# Editing a minibinder against PTS sugar transporter subunit IIB

The target is PTS sugar transporter subunit IIB from Enterocloster.

Target sequence: MVKLLRIDDRLIHGQVAYGWTQALGVSVILIVNDDVAGNEMRKVAYNVGKPAGCKLYFRDVKEGVEAVKKLEASNHKCLVLVDNVKDALTLVKESGCIRTVNLGGQRMADGKRFITTLVAVDDSDIAMLKEIEAAGTDVEVRKLPSETKRRLEELI

Starting minibinder: SEKIAKNVKELMKIIEEFLGEDVEEFKELARKVMEAPNEEEQEEEYKKMFKAFLEELRKKYGGESDDQ

The predicted pose of the binder on its target:
């Protein structure tokens, strides 16, 4: 069962990853990212830094769609991580089984603007997040599971 | 070599992403890789740099090994 798809431009980092795995009760983390899937150094680093008691998997986006479907059908509780809104949209649309997307972190870049202290978006990101919502997937904005959920509509 | 220089740059970027403020010793290790007299010694120094990074990462996060 896929408990959450989280967008975080740092993927796994520190206490944030630990907080989410505990709150969701997950034992599997799936990182879907083309660059990470092809980079053994990043895979090793993520495995060293992963929350204890979790199995970590890496897939490119194409394989990630199939992995999400398999994990949804399984008895394993899974957190899925992507580092951008476009890949989240691809997983939502092509898997058909993502119930909730968490927009957790995206740093400032040219053309973006902060909607929270930790999330900067541009108009393309907003359009894709609205496509995710139109597909019937819930979109929440928060860094930590202890924080109050905010809706995209409240922040734009 | 060109390959080693690329690998060191990429490794430094990864180190900064994961460790943040604790990168000064790694800048020195990167310099040792680049100043090594031949490719064999460059590769040896690069492997030491990577192992040092993984040790610091374990100290910071304390995670278990898995079957990656």

All structures and binding effects here are computed rather than measured, so they could be mistaken.

1. The first candidate combines E10D, L11I and Q68R. In the binder's first helix, E10 hydrogen-bonds to target N39, and both E10 and L11 rest against target M41. Binder Q68, at the tail's end, has no lasting contact. The predicted binding verdict is unfavorable, so the starting design remains the parent, the design that receives the next edits. The candidate cannot be placed reliably on the target. A shorter acid and a differently branched side chain may fit poorly around target M41.

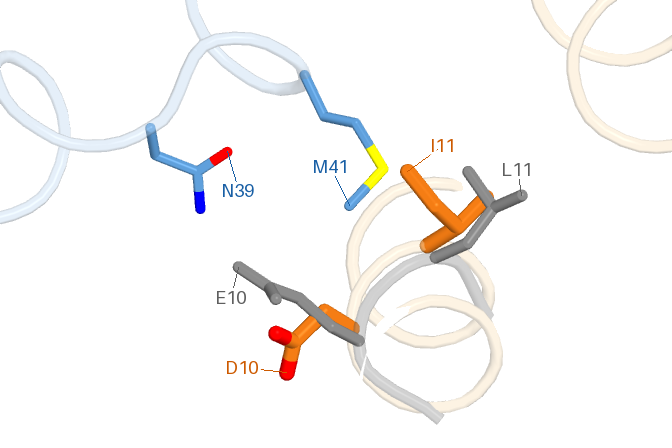
Binder edits E10D and L11I on the parent's pose near target N39 and M41, with old side chains gray, new ones orange and target residues blue. In every panel, a dashed line is a polar contact in that particular model; the description keeps to bonds found in a majority of the models.

2. E64G removes a side chain in the binder's tail that grazes target N47 and K50. In the prediction, this seems not to matter for binding, and the parent stays. The glycine finds no stable partner, and binder E10 loses its hydrogen bond to target N39, suggesting that this bond is dispensable.

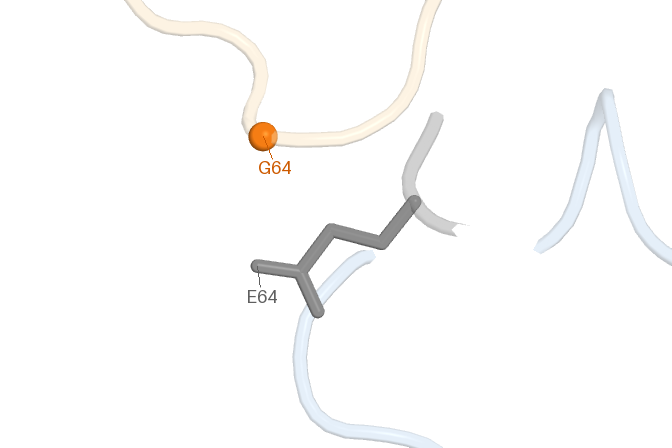
Binder edit E64G, with the parent overlaid on the candidate's pose.

3. Next come L57D, Y61L and D66S. In the binder's third helix, L57 lies against target A45 and V48, and Y61 against target G14 and G49. Binder D66 brushes target K50. With these edits, binding is expected to go down, and they are dropped. No dependable bound arrangement emerges. Putting aspartate against nonpolar side chains is a likely cost, though it is not tested alone.

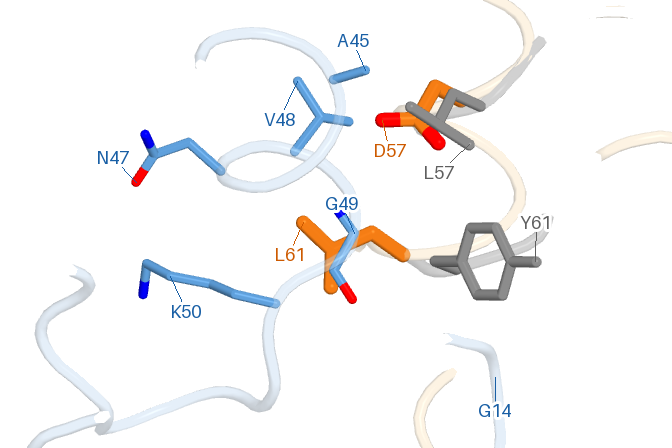
Binder edits L57D and Y61L on the parent's pose, near target G14, A45, V48 and G49.

4. E2K reverses a charge early in the first helix, where the glutamate has no regular partner on the target. Computed binding is essentially unaltered, so the parent is kept. The lysine is similarly unengaged, which probably explains the indifference.

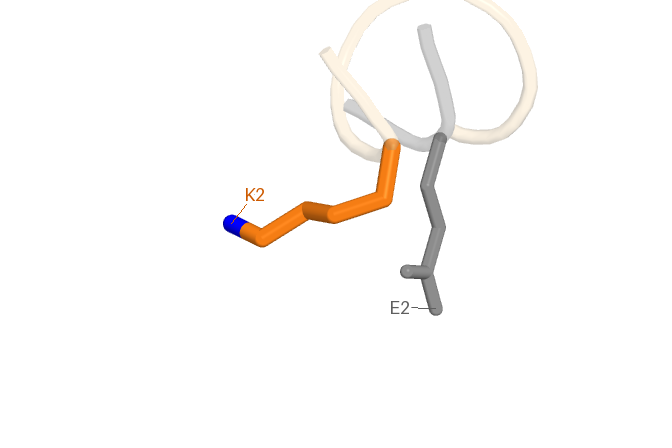
Binder edit E2K, with the parent overlaid on the candidate's pose.

5. D66Q puts a neutral amide in place of the tail aspartate that skims target K50. The predicted verdict is neutral, and the edit is not kept. Glutamine makes no persistent contact, so any attraction between the aspartate and that lysine appears to add little.

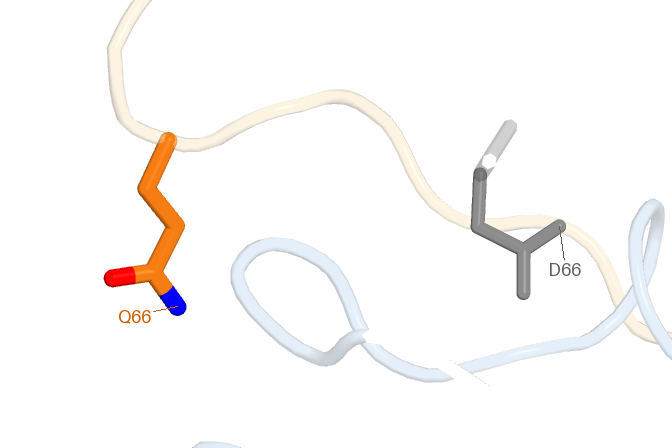
Binder edit D66Q, with the parent overlaid on the candidate's pose.

6. E10M, L11V and E17K all alter the first helix. Binder E10 and L11 meet target M41, with the glutamate also bonding to target N39, while binder E17 forms a salt bridge with target R42. As modelled, the trio seems to hurt binding and is set aside. Its placement is too uncertain to read contacts. Lysine could repel target R42, and the smaller valine could leave target M41 less covered.

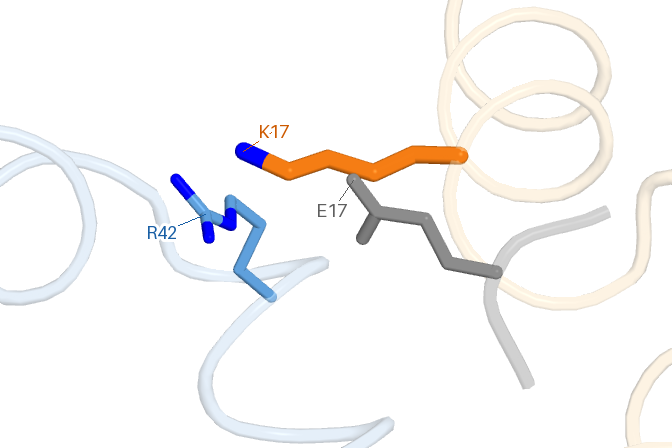
Binder edit E17K beside target R42.

7. F53Y adds a hydroxyl to a third-helix ring that sits against target A45. If this edit is applied, binding is predicted to fall, so the phenylalanine stays. The candidate has no convincing docked position. A hydroxyl is costly to bury without a hydrogen-bond partner, and an alanine side chain offers none, which may be the difficulty.

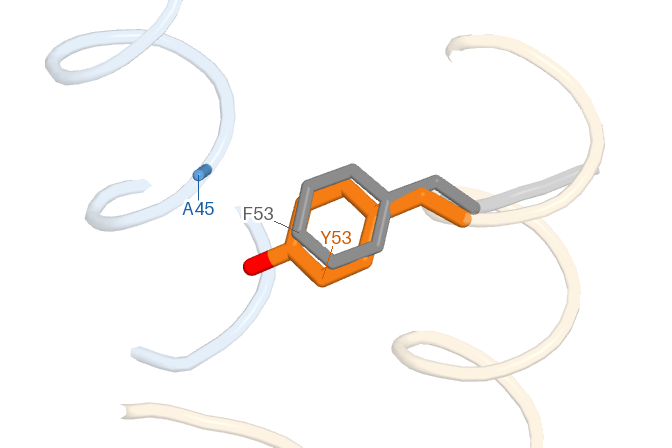
Binder edit F53Y beside target A45.

8. F53L exchanges the same ring over target A45 for a smaller side chain that is still nonpolar. The computed result is weaker binding, and the parent stands. New contacts cannot be assigned with confidence. Since tyrosine also fares worse, this spot seems to need phenylalanine's size and shape as well as its oily character.

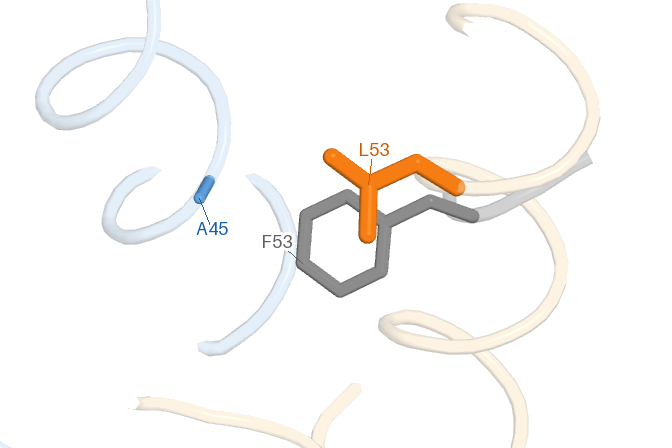
Binder edit F53L beside target A45.

9. This candidate carries E10I, I14N and Q68E. Binder E10 contacts target N39 and M41, binder I14 nestles against target M41 and R42 one turn along the helix, and binder Q68 has no fixed partner. The modelled verdict on binding is unfavorable, and nothing is carried forward. No clear binding geometry appears. Polar asparagine may be a poor cover for the target's methionine, although the other edits could contribute.

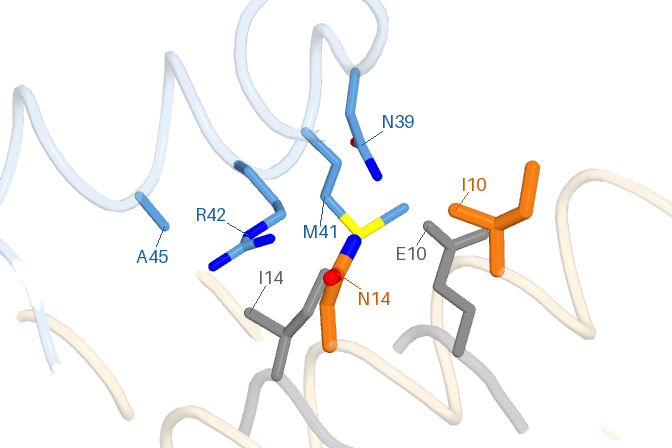
Binder edits I14N and E10I near target N39, M41, R42 and A45.

10. E10D and E17D shorten the acids that reach target N39 and R42 respectively, while F18R replaces a first-helix ring lying on target A45 and Y46. The set is predicted to hurt binding and is discarded. How it would sit on the target is unresolved. The acids may fall short of their partners, and arginine brings charge to a largely nonpolar patch.

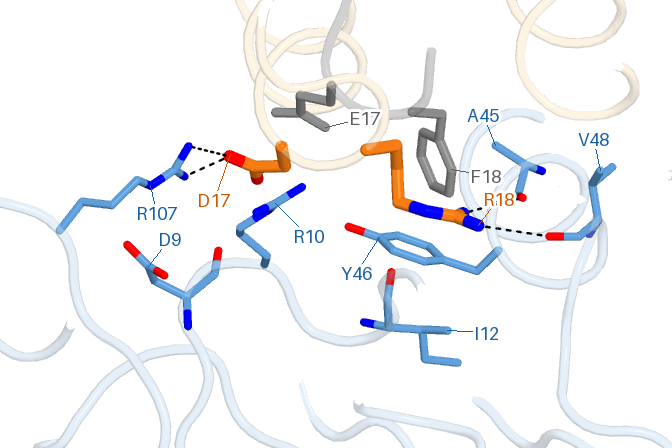
Binder edits F18R and E17D, with target residues including R10, I12, A45 and Y46.

11. K6R joins E64G and D66Q. Binder K6, in the first helix, holds no contact, while the tail acids only flirt with the region of target N47 and K50. With these edits, binding is expected to stay about flat, and the parent is retained. None of the new residues engages the target consistently, in line with the tail edits tried singly.

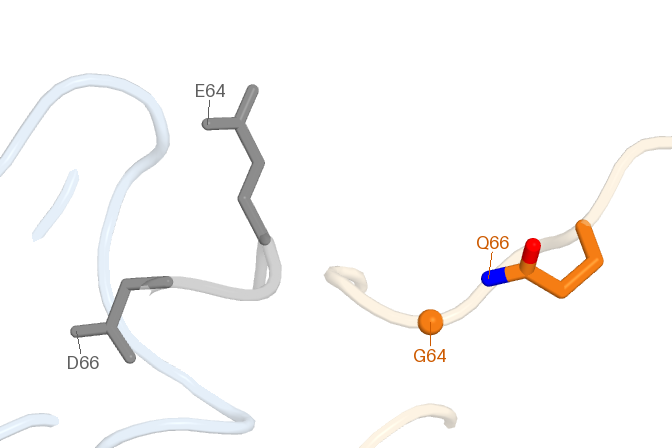
Binder edits E64G and D66Q, with the parent overlaid on the candidate's pose.

12. F50V, L57R and E64Q come together. Along the third helix, binder F50 covers target M41 and V44, and binder L57 covers target A45 and V48. Binder E64 lightly meets target N47 and K50. Computed binding is weaker, so the edits are left behind. No trustworthy complex results. Lost nonpolar bulk at binder position 50 and added charge at 57 are both plausible causes.

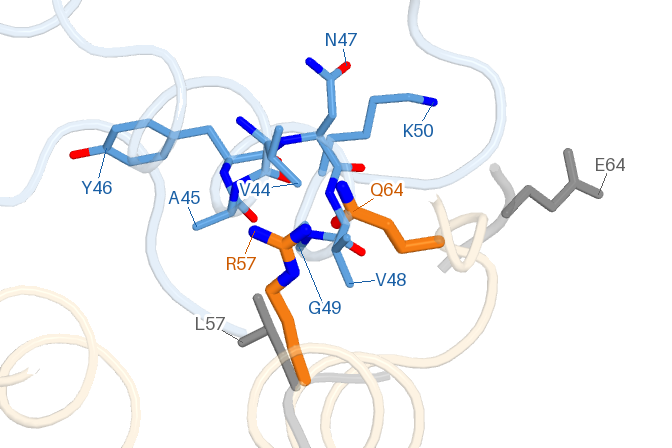
Binder edits L57R and E64Q on the parent's pose, near target V44 through K50.

13. Y46E changes the binder's own Y46, a third-helix residue in glancing contact with target M41. The predicted verdict is strongly favorable, and this candidate becomes the parent. The glutamate makes no lasting contact with the target, so its contacts do not explain the large gain. Removing an awkwardly placed tyrosine may matter more than adding an acid.

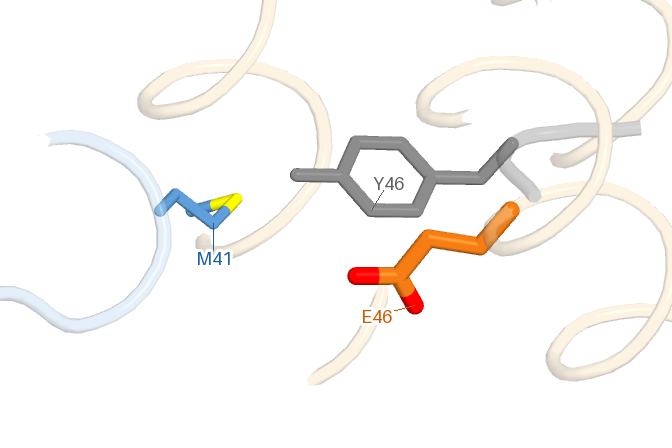
Binder edit Y46E beside target M41.

14. K32R, E46F and D67N alter the second helix, third helix and tail respectively, all at residues without a stable target contact. Together they are predicted to help binding, and all three pass into the new parent. Binder F46 now presses against target M41, while binder R32 and N67 stay unengaged. A ring without tyrosine's hydroxyl may suit the methionine, but the gain cannot be assigned to that edit alone.

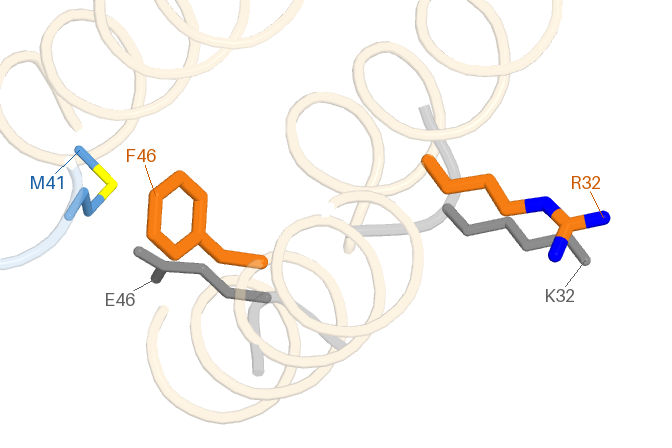
Binder edits E46F and K32R, shown with target M41.

15. I14T puts a smaller, more polar residue where the binder's isoleucine leans on target M41 and R42. With this edit, predicted binding drops sharply, and the parent is unchanged. The candidate finds no well-defined position on the target. Threonine keeps isoleucine's branching near the backbone, so the likely problem is lost nonpolar surface or a buried hydroxyl.

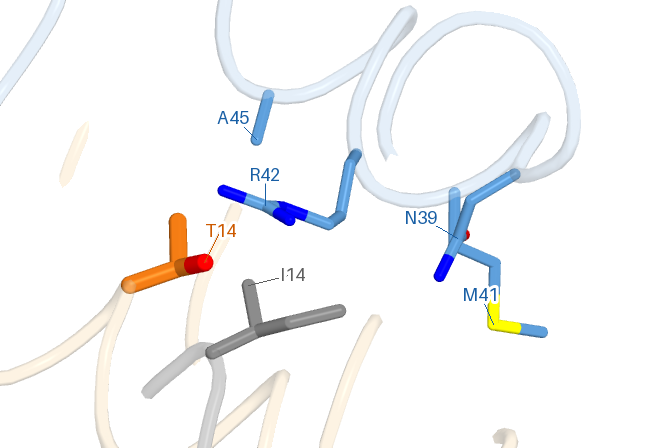
Binder edit I14T near target N39, M41, R42 and A45.

16. The next set is I14M, F18R and R58Y. Binder I14 contacts target M41 and R42, binder F18 contacts target A45 and Y46, and binder R58, in the third helix, just reaches target V48. Computed binding is far weaker, and the set is dropped. The bound arrangement is uncertain. Both candidates containing F18R fare worse, which casts suspicion on arginine there, although both also alter other interface residues.

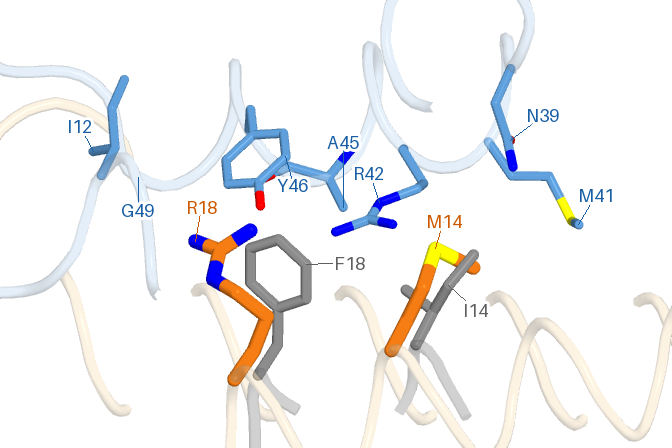
Binder edits F18R and I14M, with target residues including M41, R42, A45 and Y46.

17. E44K and G62H in the third helix accompany S65G in the tail. None of the old residues has a regular target partner. The predicted binding verdict is favorable, and the candidate becomes the parent. Binder G65 grazes target G14, while binder K44 and H62 form no persistent contacts, which is too little to explain the gain. Glycine might let the tail bend toward the target.

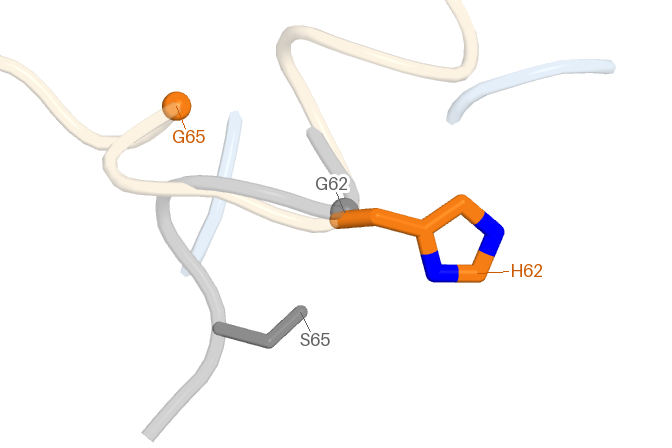
Binder edits S65G and G62H, with the parent overlaid on the candidate's pose.

Candidate 17 is the best design overall and is predicted to bind far better than the start. It carries K32R, E44K, Y46F, G62H, S65G and D67N.

Final sequence: SEKIAKNVKELMKIIEEFLGEDVEEFKELARRVMEAPNEEEQEKEFKKMFKAFLEELRKKYHGEGDNQ

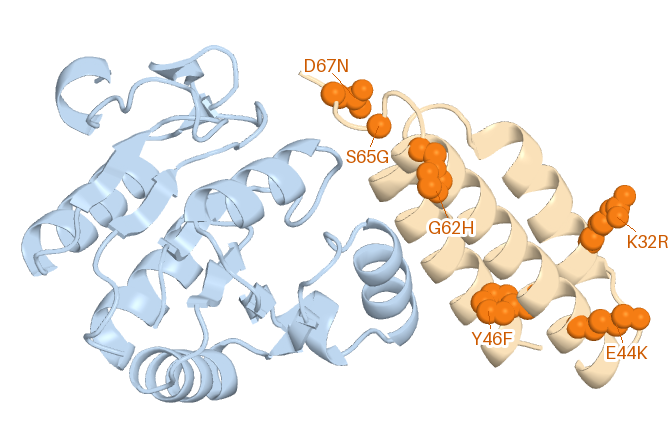
The whole final complex, with the target pale blue, the binder pale orange and side chains that differ from the start as orange spheres.

The predictions favor a nonpolar face, built from the binder's first and third helices, covering the target helix that bears M41, V44, A45 and V48. On the binder's first helix, that means L11, I14 and F18. On its third, it means the rings of F46, F50, F53 and Y61 alongside L54 and L57. Single edits give the firmest guidance: isoleucine over threonine at binder position 14, phenylalanine over tyrosine or leucine at 53, and glutamate over tyrosine at 46. Phenylalanine at 46 does better still as part of a group.

Polar contacts line the edge. In the final model, binder E10 hydrogen-bonds to target N39, and binder E17 pairs with target R42 and hydrogen-bonds to target Y46. Binder D66, seemingly unimportant at the start, now lies against target G14, Q15 and V16 and bonds to the backbone of target V16, so its earlier tolerance may no longer hold. Binder K60 sits near the like charge of target R10, a possible weakness that remains untested.

For this target, the predictions favor keeping the central side chains large and nonpolar and retaining a glutamate opposite target R42. They argue against shrinking those side chains or adding polarity to them and, on the less certain evidence of grouped edits, against placing a charge at binder positions 18 or 57.